The target is a bacterial four-helix bundle protein: MRQGTGDRFQVDSFWSWQGLGEWIQLGMAGFEELDVWKRSVELSAEVYRSLANCRDFGFKDQITRSGLSIPSNIAEGYERQTIPDRIKFLDYARGSSGEFRTQALVGVKAGLLPAELADSWINESKQLSAMIQGLIRSLRSR

The starting design is a 66-residue minibinder: DFLDFLSDFDDKKFRVASFVYVEFKKENGEELTEEELEKLIKRLEKNPKNKDVAKFFKKKLKELKQ

Predicted structure:
Amino acid sequence: MRQGTGDRFQVDSFWSWQGLGEWIQLGMAGFEELDVWKRSVELSAEVYRSLANCRDFGFKDQITRSGLSIPSNIAEGYERQTIPDRIKFLDYARGSSGEFRTQALVGVKAGLLPAELADSWINESKQLSAMIQGLIRSLRSR
Amino acid sequence: DFLDFLSDFDDKKFRVASFVYVEFKKENGEELTEEELEKLIKRLEKNPKNKDVAKFFKKKLKELKQ
Repeated sequence: MRQGTGDRFQVDSFWSWQGLGEWIQLGMAGFEELDVWKRSVELSAEVYRSLANCRDFGFKDQITRSGLSIPSNIAEGYERQTIPDRIKFLDYARGSSGEFRTQALVGVKAGLLPAELADSWINESKQLSAMIQGLIRSLRSR
Repeated sequence: DFLDFLSDFDDKKFRVASFVYVEFKKENGEELTEEELEKLIKRLEKNPKNKDVAKFFKKKLKELKQ
């Protein structure tokens, strides 16, 4: 707590979504406010961190790229000028989520991922897909 | 290494990649170094649309230098 609080607040502000939230309140971001985007960023970072010692570089490269594609496609959709274009990129993000999930399953079968870790990633990717579908439905009802 | 991997993505995608890198460092319990911040800023500034994110990192860099 206490005297180290200033340093701790600085660290929490910079590394937390609270710090990003302050920046967003200055009107500098759109998609960065979305929970689905934030969670997809967190998943992508976790994937790379968890595979730091993975020596199957092909697997590591593929699953890291598909993981990063989820938040990248969400962001692309929210930079688009039309609702149909936004939905198109959100669909791409769902596709990336499914690809990522399939790669995690293959990783377990190939002995490259512990089942517990893969189950966590698969569950998160399913939740992300459901959230993206909810966004698409919301956009279509406008 | 990871920053180099991410820097290979196009300028549009690097905006998102910069947030992934920050989250990666946080998950590792690590602070961004001055060198890392300078690299992030330089790469972000290649696309004027990322000026807002670059400004966010410039604020942190200024805090580390003082």

The binder's second helix lies across a largely nonpolar site that includes target Trp37, Val41, Ala45, Leu68 and Pro71, bordered by charged side chains. Its first helix reaches target Tyr48, Thr64 and Arg65, and its fourth meets target Trp23. All structures and binding effects here are computed, and confirming them would take experiments.

## Mutant 1: Phe2Trp/Leu6Gln

In the binder's first helix, Phe2 rests on target Tyr48 and Leu6 grazes target Leu68. The mutant comes out far behind the start in the prediction, with no reliable placement on the target. An oversized ring or the loss of a nonpolar leucine could be responsible.

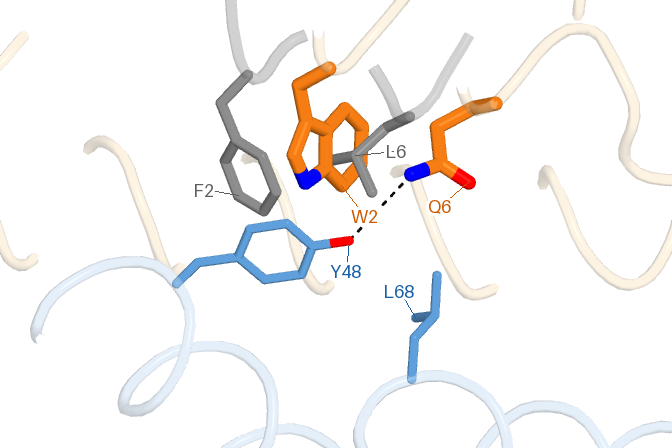
Phe2Trp/Leu6Gln is shown near target Tyr48 and Leu68, with old side chains gray, new ones orange and target residues blue. Each close-up shows one of several predicted models, with close polar atoms joined by dashes; the discussion ignores those that don't recur across predictions.

## Mutant 2: Asp52Trp/Val53Ile

In the binder's fourth helix, Asp52 brushes target Met28 and Val53 lies against target Trp23. The predicted effect is strongly negative, and the binding mode is uncertain. Both side chains grow, so crowding is plausible.

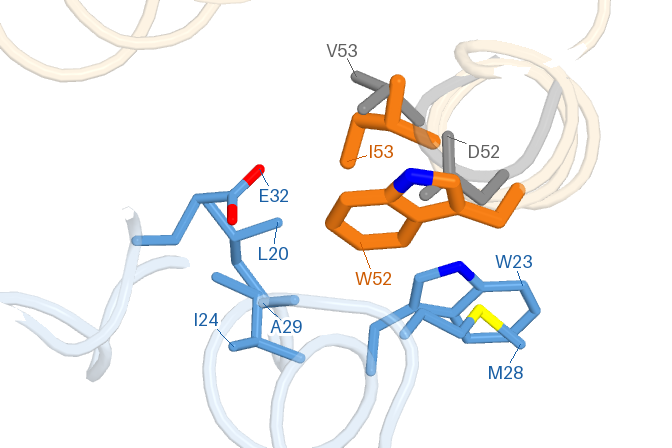
Asp52Trp/Val53Ile appears near target Trp23 and Met28.

## Mutant 3: Phe5Asn/Arg15His

Binder Phe5 covers target Thr64 and Arg65, while Arg15, in the binder's second helix, forms a salt bridge with target Glu32. The calculation disfavors the pair and finds no dependable pose. Asparagine offers little nonpolar surface, and histidine is shorter than arginine and mostly neutral, so either could cost an interaction.

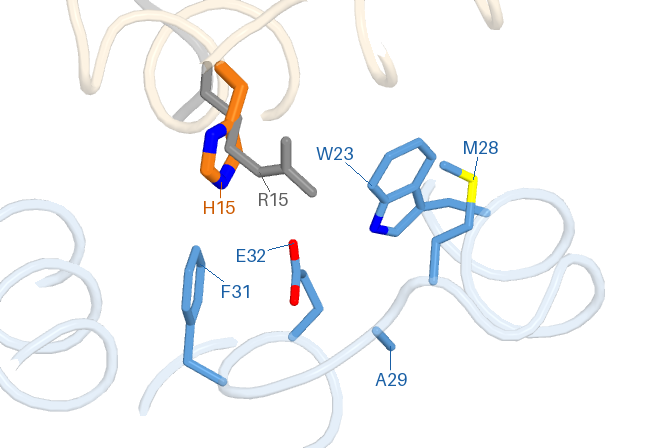
Arg15His is drawn with target Trp23 and Glu32.

## Mutant 4: Val20Arg/Leu32Phe

Binder Val20 nestles among target Val41, Ser44, Ala45 and Leu68, whereas Leu32, in a binder loop, has no lasting target contact. This mutant falls far behind in the prediction and cannot be placed with confidence. A long, charged arginine probably suits the small pocket poorly, although it is not tested alone.

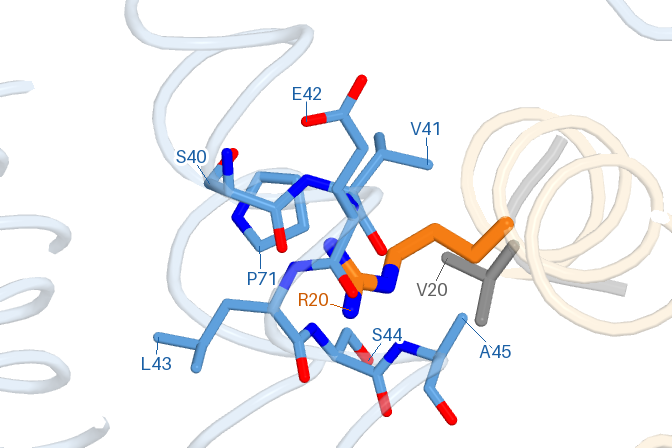
Val20Arg is laid onto the earlier pose, among target Val41, Ser44 and Ala45.

## Mutant 5: Lys13Met

Lys13, in the binder's second helix, just reaches target Ser72. The predicted effect is neutral, and the start remains the running best. Methionine settles against target Leu68 and Ser72, and contacts appear elsewhere with target Trp17, Gln18 and Glu76, yet they bring no evident advantage.

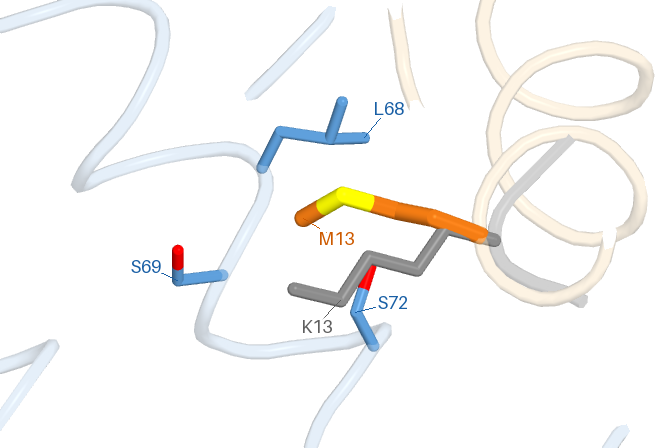
Lys13Met is shown beside target Leu68, Ser69 and Ser72.

## Mutant 6: Leu32Pro

Binder Leu32, without a steady target partner, now changes alone. The calculation strongly disfavors proline and leaves the pose unresolved. Contacts do not explain this, but proline may restrict the loop's backbone or remove packing within the binder.

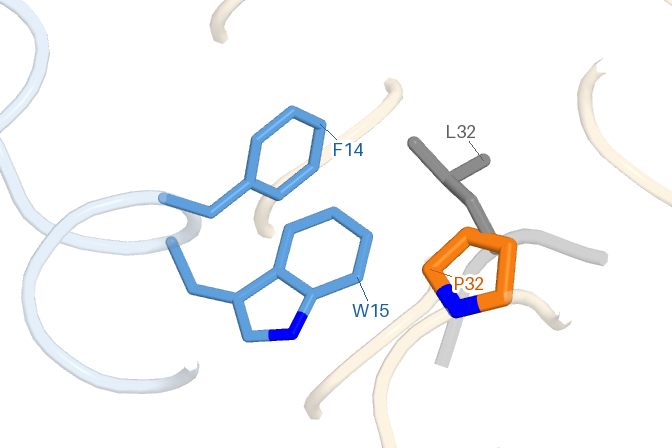
Leu32Pro is overlaid on the earlier pose, with target Phe14 and Trp15.

## Mutant 7: Glu23Trp/Glu27His

Binder Glu23 lies against target Ala45 and the like-charged Glu42, and binder Glu27 skims target Arg49. The mutant comes out behind in the prediction, with no trustworthy pose. Any relief of charge repulsion may be outweighed by the bulk of the new rings.

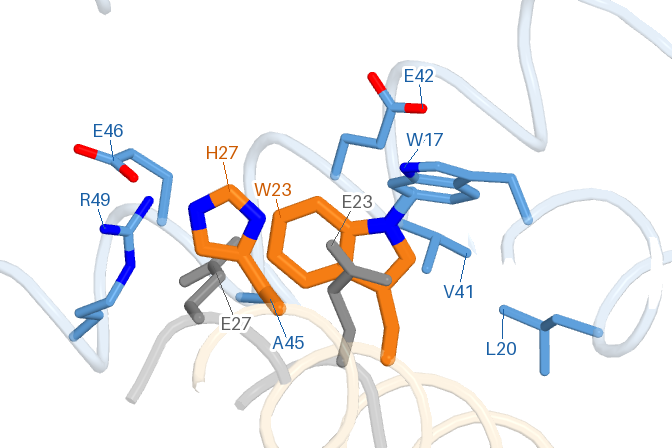
Glu23Trp/Glu27His appears with target Glu42, Ala45 and Arg49.

## Mutant 8: Phe19Val

Phe19, midway along the binder's second helix, contacts target Leu20, Trp23, Glu32 and Trp37. The predicted effect is negative, and the placement becomes doubtful. Valine is probably too short to fill the space the ring occupies.

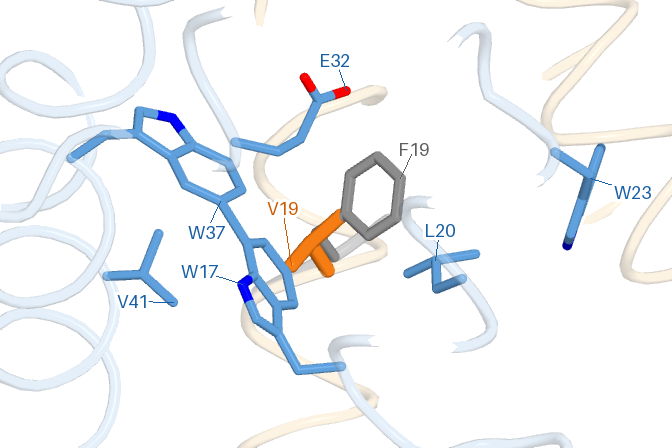
Phe19Val is drawn among target Leu20, Trp23 and Trp37.

## Mutant 9: Phe9Leu/Phe56Lys

Phe9, in a binder loop, touches target Arg65 and Leu68, and Phe56, in the binder's fourth helix, meets target Trp23. The pair comes out ahead in the prediction and becomes the running best. Leucine keeps only the Leu68 contact, and lysine finds no steady partner. These losses do not explain the gain, and neither substitution can be credited separately.

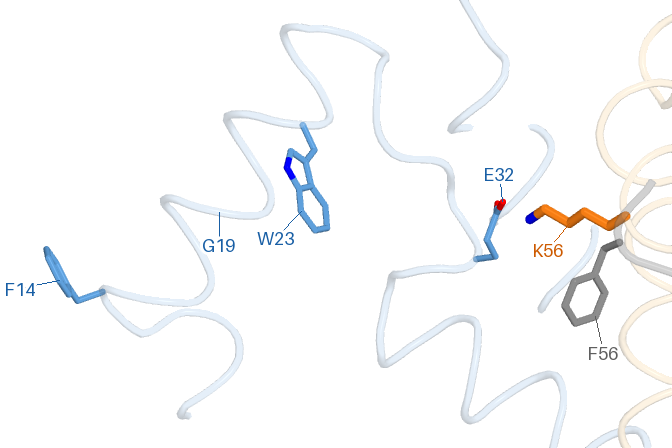
Phe56Lys is shown with target Phe14 and Trp23.

## Mutant 10: Phe2Thr/Ala17Arg

Binder Phe2 leans on target Tyr48, while binder Ala17 lightly touches target Leu68. Against the new running best, the predicted effect is sharply negative, and no clear pose emerges. Threonine may give up useful aromatic packing, or arginine may not fit in alanine's space.

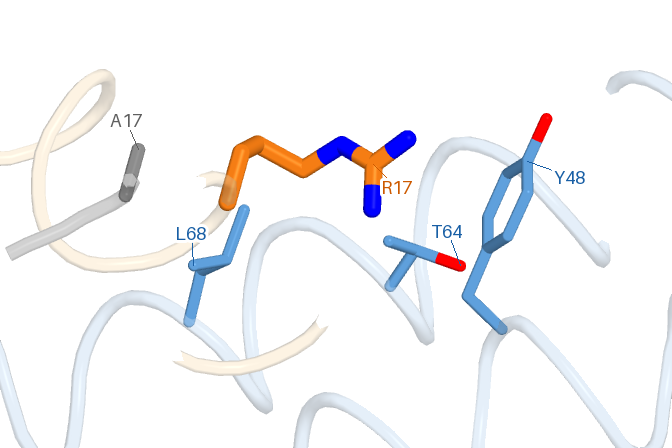
Ala17Arg is laid onto the earlier pose, near target Tyr48, Thr64 and Leu68.

## Mutant 11: Lys12Tyr/Arg15Met

Binder Lys12 forms a salt bridge with target Glu76, close to target Arg80, and binder Arg15 now pairs with target Glu79. The calculation heavily disfavors this mutant, whose placement is unreliable. Removing both positive charges opposite these glutamates is a plausible cause.

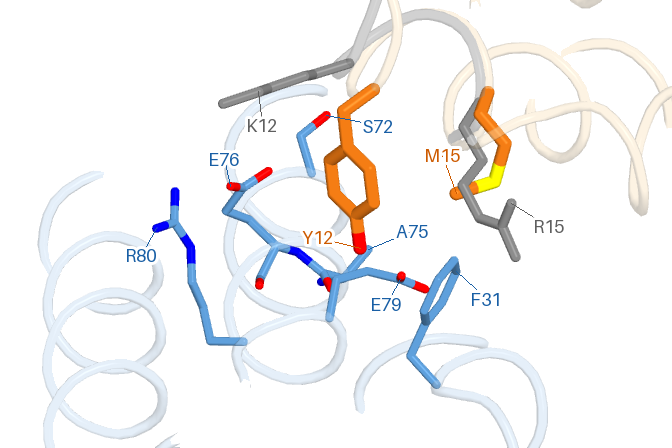
Lys12Tyr/Arg15Met is overlaid on the earlier pose, beside target Glu76, Glu79 and Arg80.

## Mutant 12: Lys13Met

This substitution returns in a binder carrying Phe9Leu/Phe56Lys, where Lys13 still grazes target Ser72. This time it comes out behind in the prediction. Methionine reaches only target Leu68, and binder Phe5 loses contact with target Arg65. A substitution's effect appears to depend on the sequence around it.

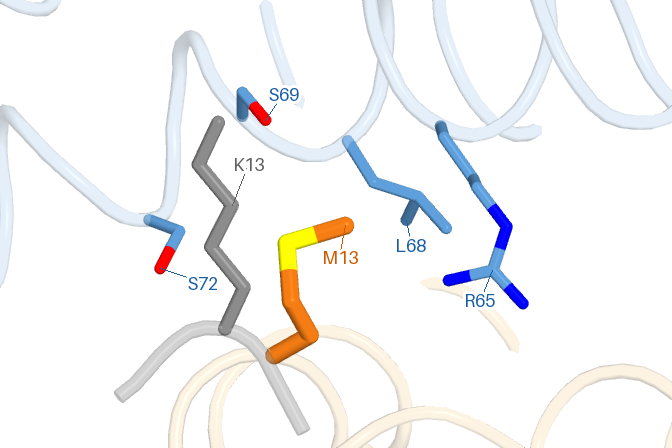
Lys13Met appears with target Arg65, Leu68 and Ser72.

## Mutant 13: Val16Ile/Phe19Lys

Binder Val16 sits on target Pro71 and Ser72, and binder Phe19 on target Trp37. The predicted effect is strongly negative, with no settled binding mode. As with Phe19Val, losing the ring is a likely cause, though the added charge or larger isoleucine may contribute.

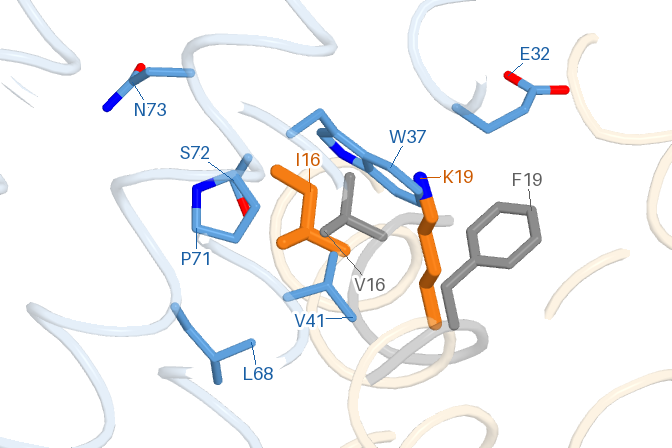
Val16Ile/Phe19Lys is laid onto the earlier pose, near target Trp37, Pro71 and Ser72.

## Mutant 14: Phe5Tyr/Lys56Arg

Binder Phe5 lies over target Thr64 and Arg65, while binder Lys56 lacks a steady partner. The pair is disfavored by the calculation. Tyrosine moves to target Tyr48 and hydrogen-bonds to target Asp61, while arginine contacts target Trp17 and Trp23 and bridges to target Glu32. These additions may not repay the packing that position 5 abandons.

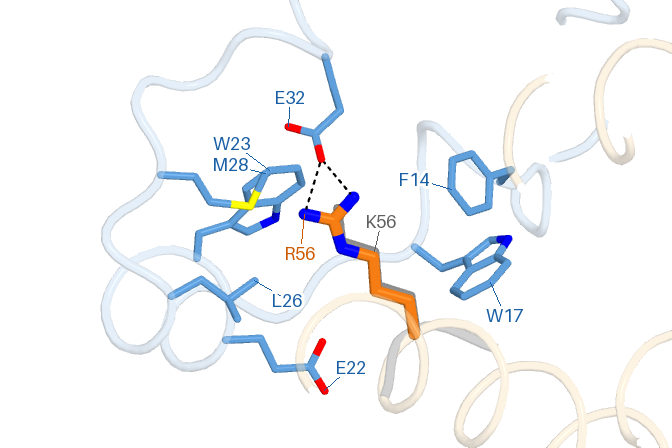
Lys56Arg is shown near target Trp17, Trp23 and Glu32, with the old binder laid onto the new pose.

## Mutant 15: Lys12Gln/Glu27Gln

Binder Lys12 pairs with target Glu76 but sits near the like-charged target Arg80, and binder Glu27 now forms a salt bridge with target Arg49. The predicted effect is positive, and both substitutions are carried forward. Gln12 only brushes target Glu76 and Glu79. Gln27 lies against target Ala45, Glu46 and Arg49, hydrogen-bonding to that arginine and to the backbone of target Glu42 and Glu46. Neutral amides may suit these patches of mixed charge, though their separate contributions are unknown.

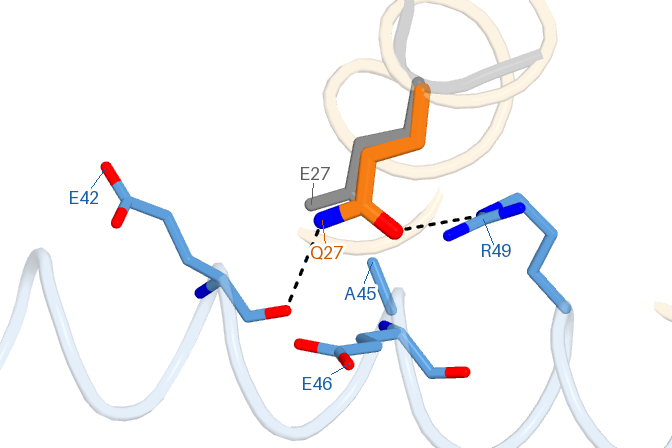
Glu27Gln is drawn near target Glu42, Glu46 and Arg49, with the old binder laid onto the new pose.

## Mutant 16: Phe5Trp

Binder Phe5, still on target Thr64 and Arg65, now changes alone. The calculation favors tryptophan, which joins the running best. It keeps both contacts and adds a hydrogen bond to target Asp61, while the pose shifts and binder Arg15 loses a salt bridge to target Glu32. The indole probably helps by combining packing with hydrogen bonding, whereas tyrosine gains the bond but leaves the patch.

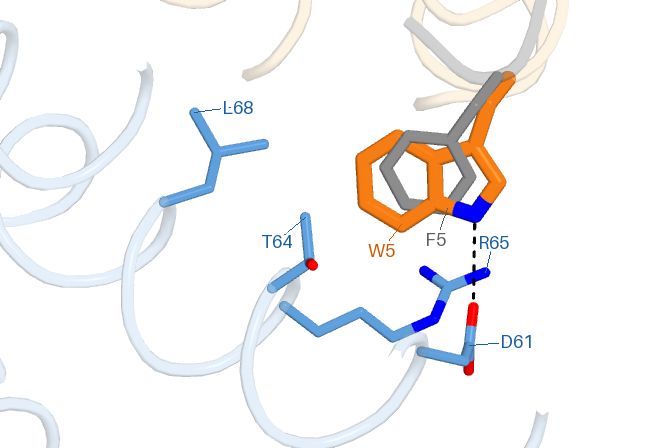
Phe5Trp appears beside target Asp61, Thr64 and Arg65.

## Mutant 17: Lys39Arg/Lys56Phe

Lys39, in the binder's third helix, has no lasting target contact, while binder Lys56 now touches target Leu26 and hydrogen-bonds to its backbone. The mutant comes out ahead in the prediction and is kept. Arg39 also lacks a partner, but the restored Phe56 nestles against target Trp15, Leu20 and Trp23. The pose shifts, binder Arg15 regains target Glu32, and binder Phe19 reaches target Trp15. Aromatic packing is a plausible reason, but it is not isolated, and the removal of this ring in mutant 9 suggests that its value depends on context.

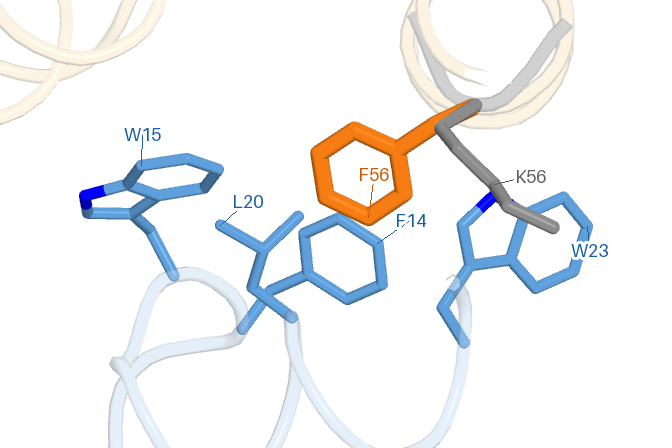
Lys56Phe is shown among target Trp15, Leu20 and Trp23, with the old binder laid onto the new pose.

## The resulting design

The best design overall carries Phe5Trp/Phe9Leu/Lys12Gln/Glu27Gln/Lys39Arg and comes out far ahead of the start in the prediction, with a confidently modelled interface: DFLDWLSDLDDQKFRVASFVYVEFKKQNGEELTEEELERLIKRLEKNPKNKDVAKFFKKKLKELKQ

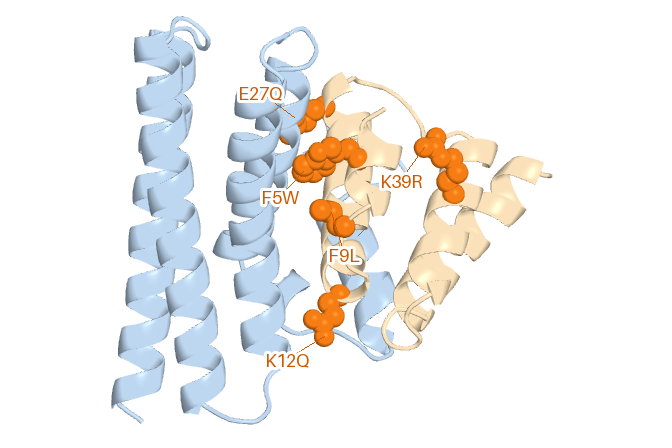
The final complex shows the target in pale blue and the binder in pale orange, with side chains that differ from the start as orange spheres.

For this target, the predictions favor a nonpolar face on the binder's second helix: compact Val16 against target Pro71, Val20 between target Val41 and Leu68, and aromatic Phe19 and Phe24 against target Trp37 and Tyr48, respectively. Flanking rings extend this face, with binder Phe2 on target Tyr48, Trp5 spanning target Asp61, Thr64 and Arg65, and, in the final pose, Phe56 by target Trp15 and Trp23. At the polar edges, the favored binder keeps Arg15 opposite a target glutamate and has neutral amides at positions 12 and 27.

In the binder, the calculation disfavors shrinking Phe19 to valine or placing proline at position 32, and methionine at 13 offers no benefit. Paired substitutions also suggest, less certainly, avoiding positive charge at 17, 19 and 20, extra bulk at 23, 52 and 53, and the replacement of Phe2 or Arg15.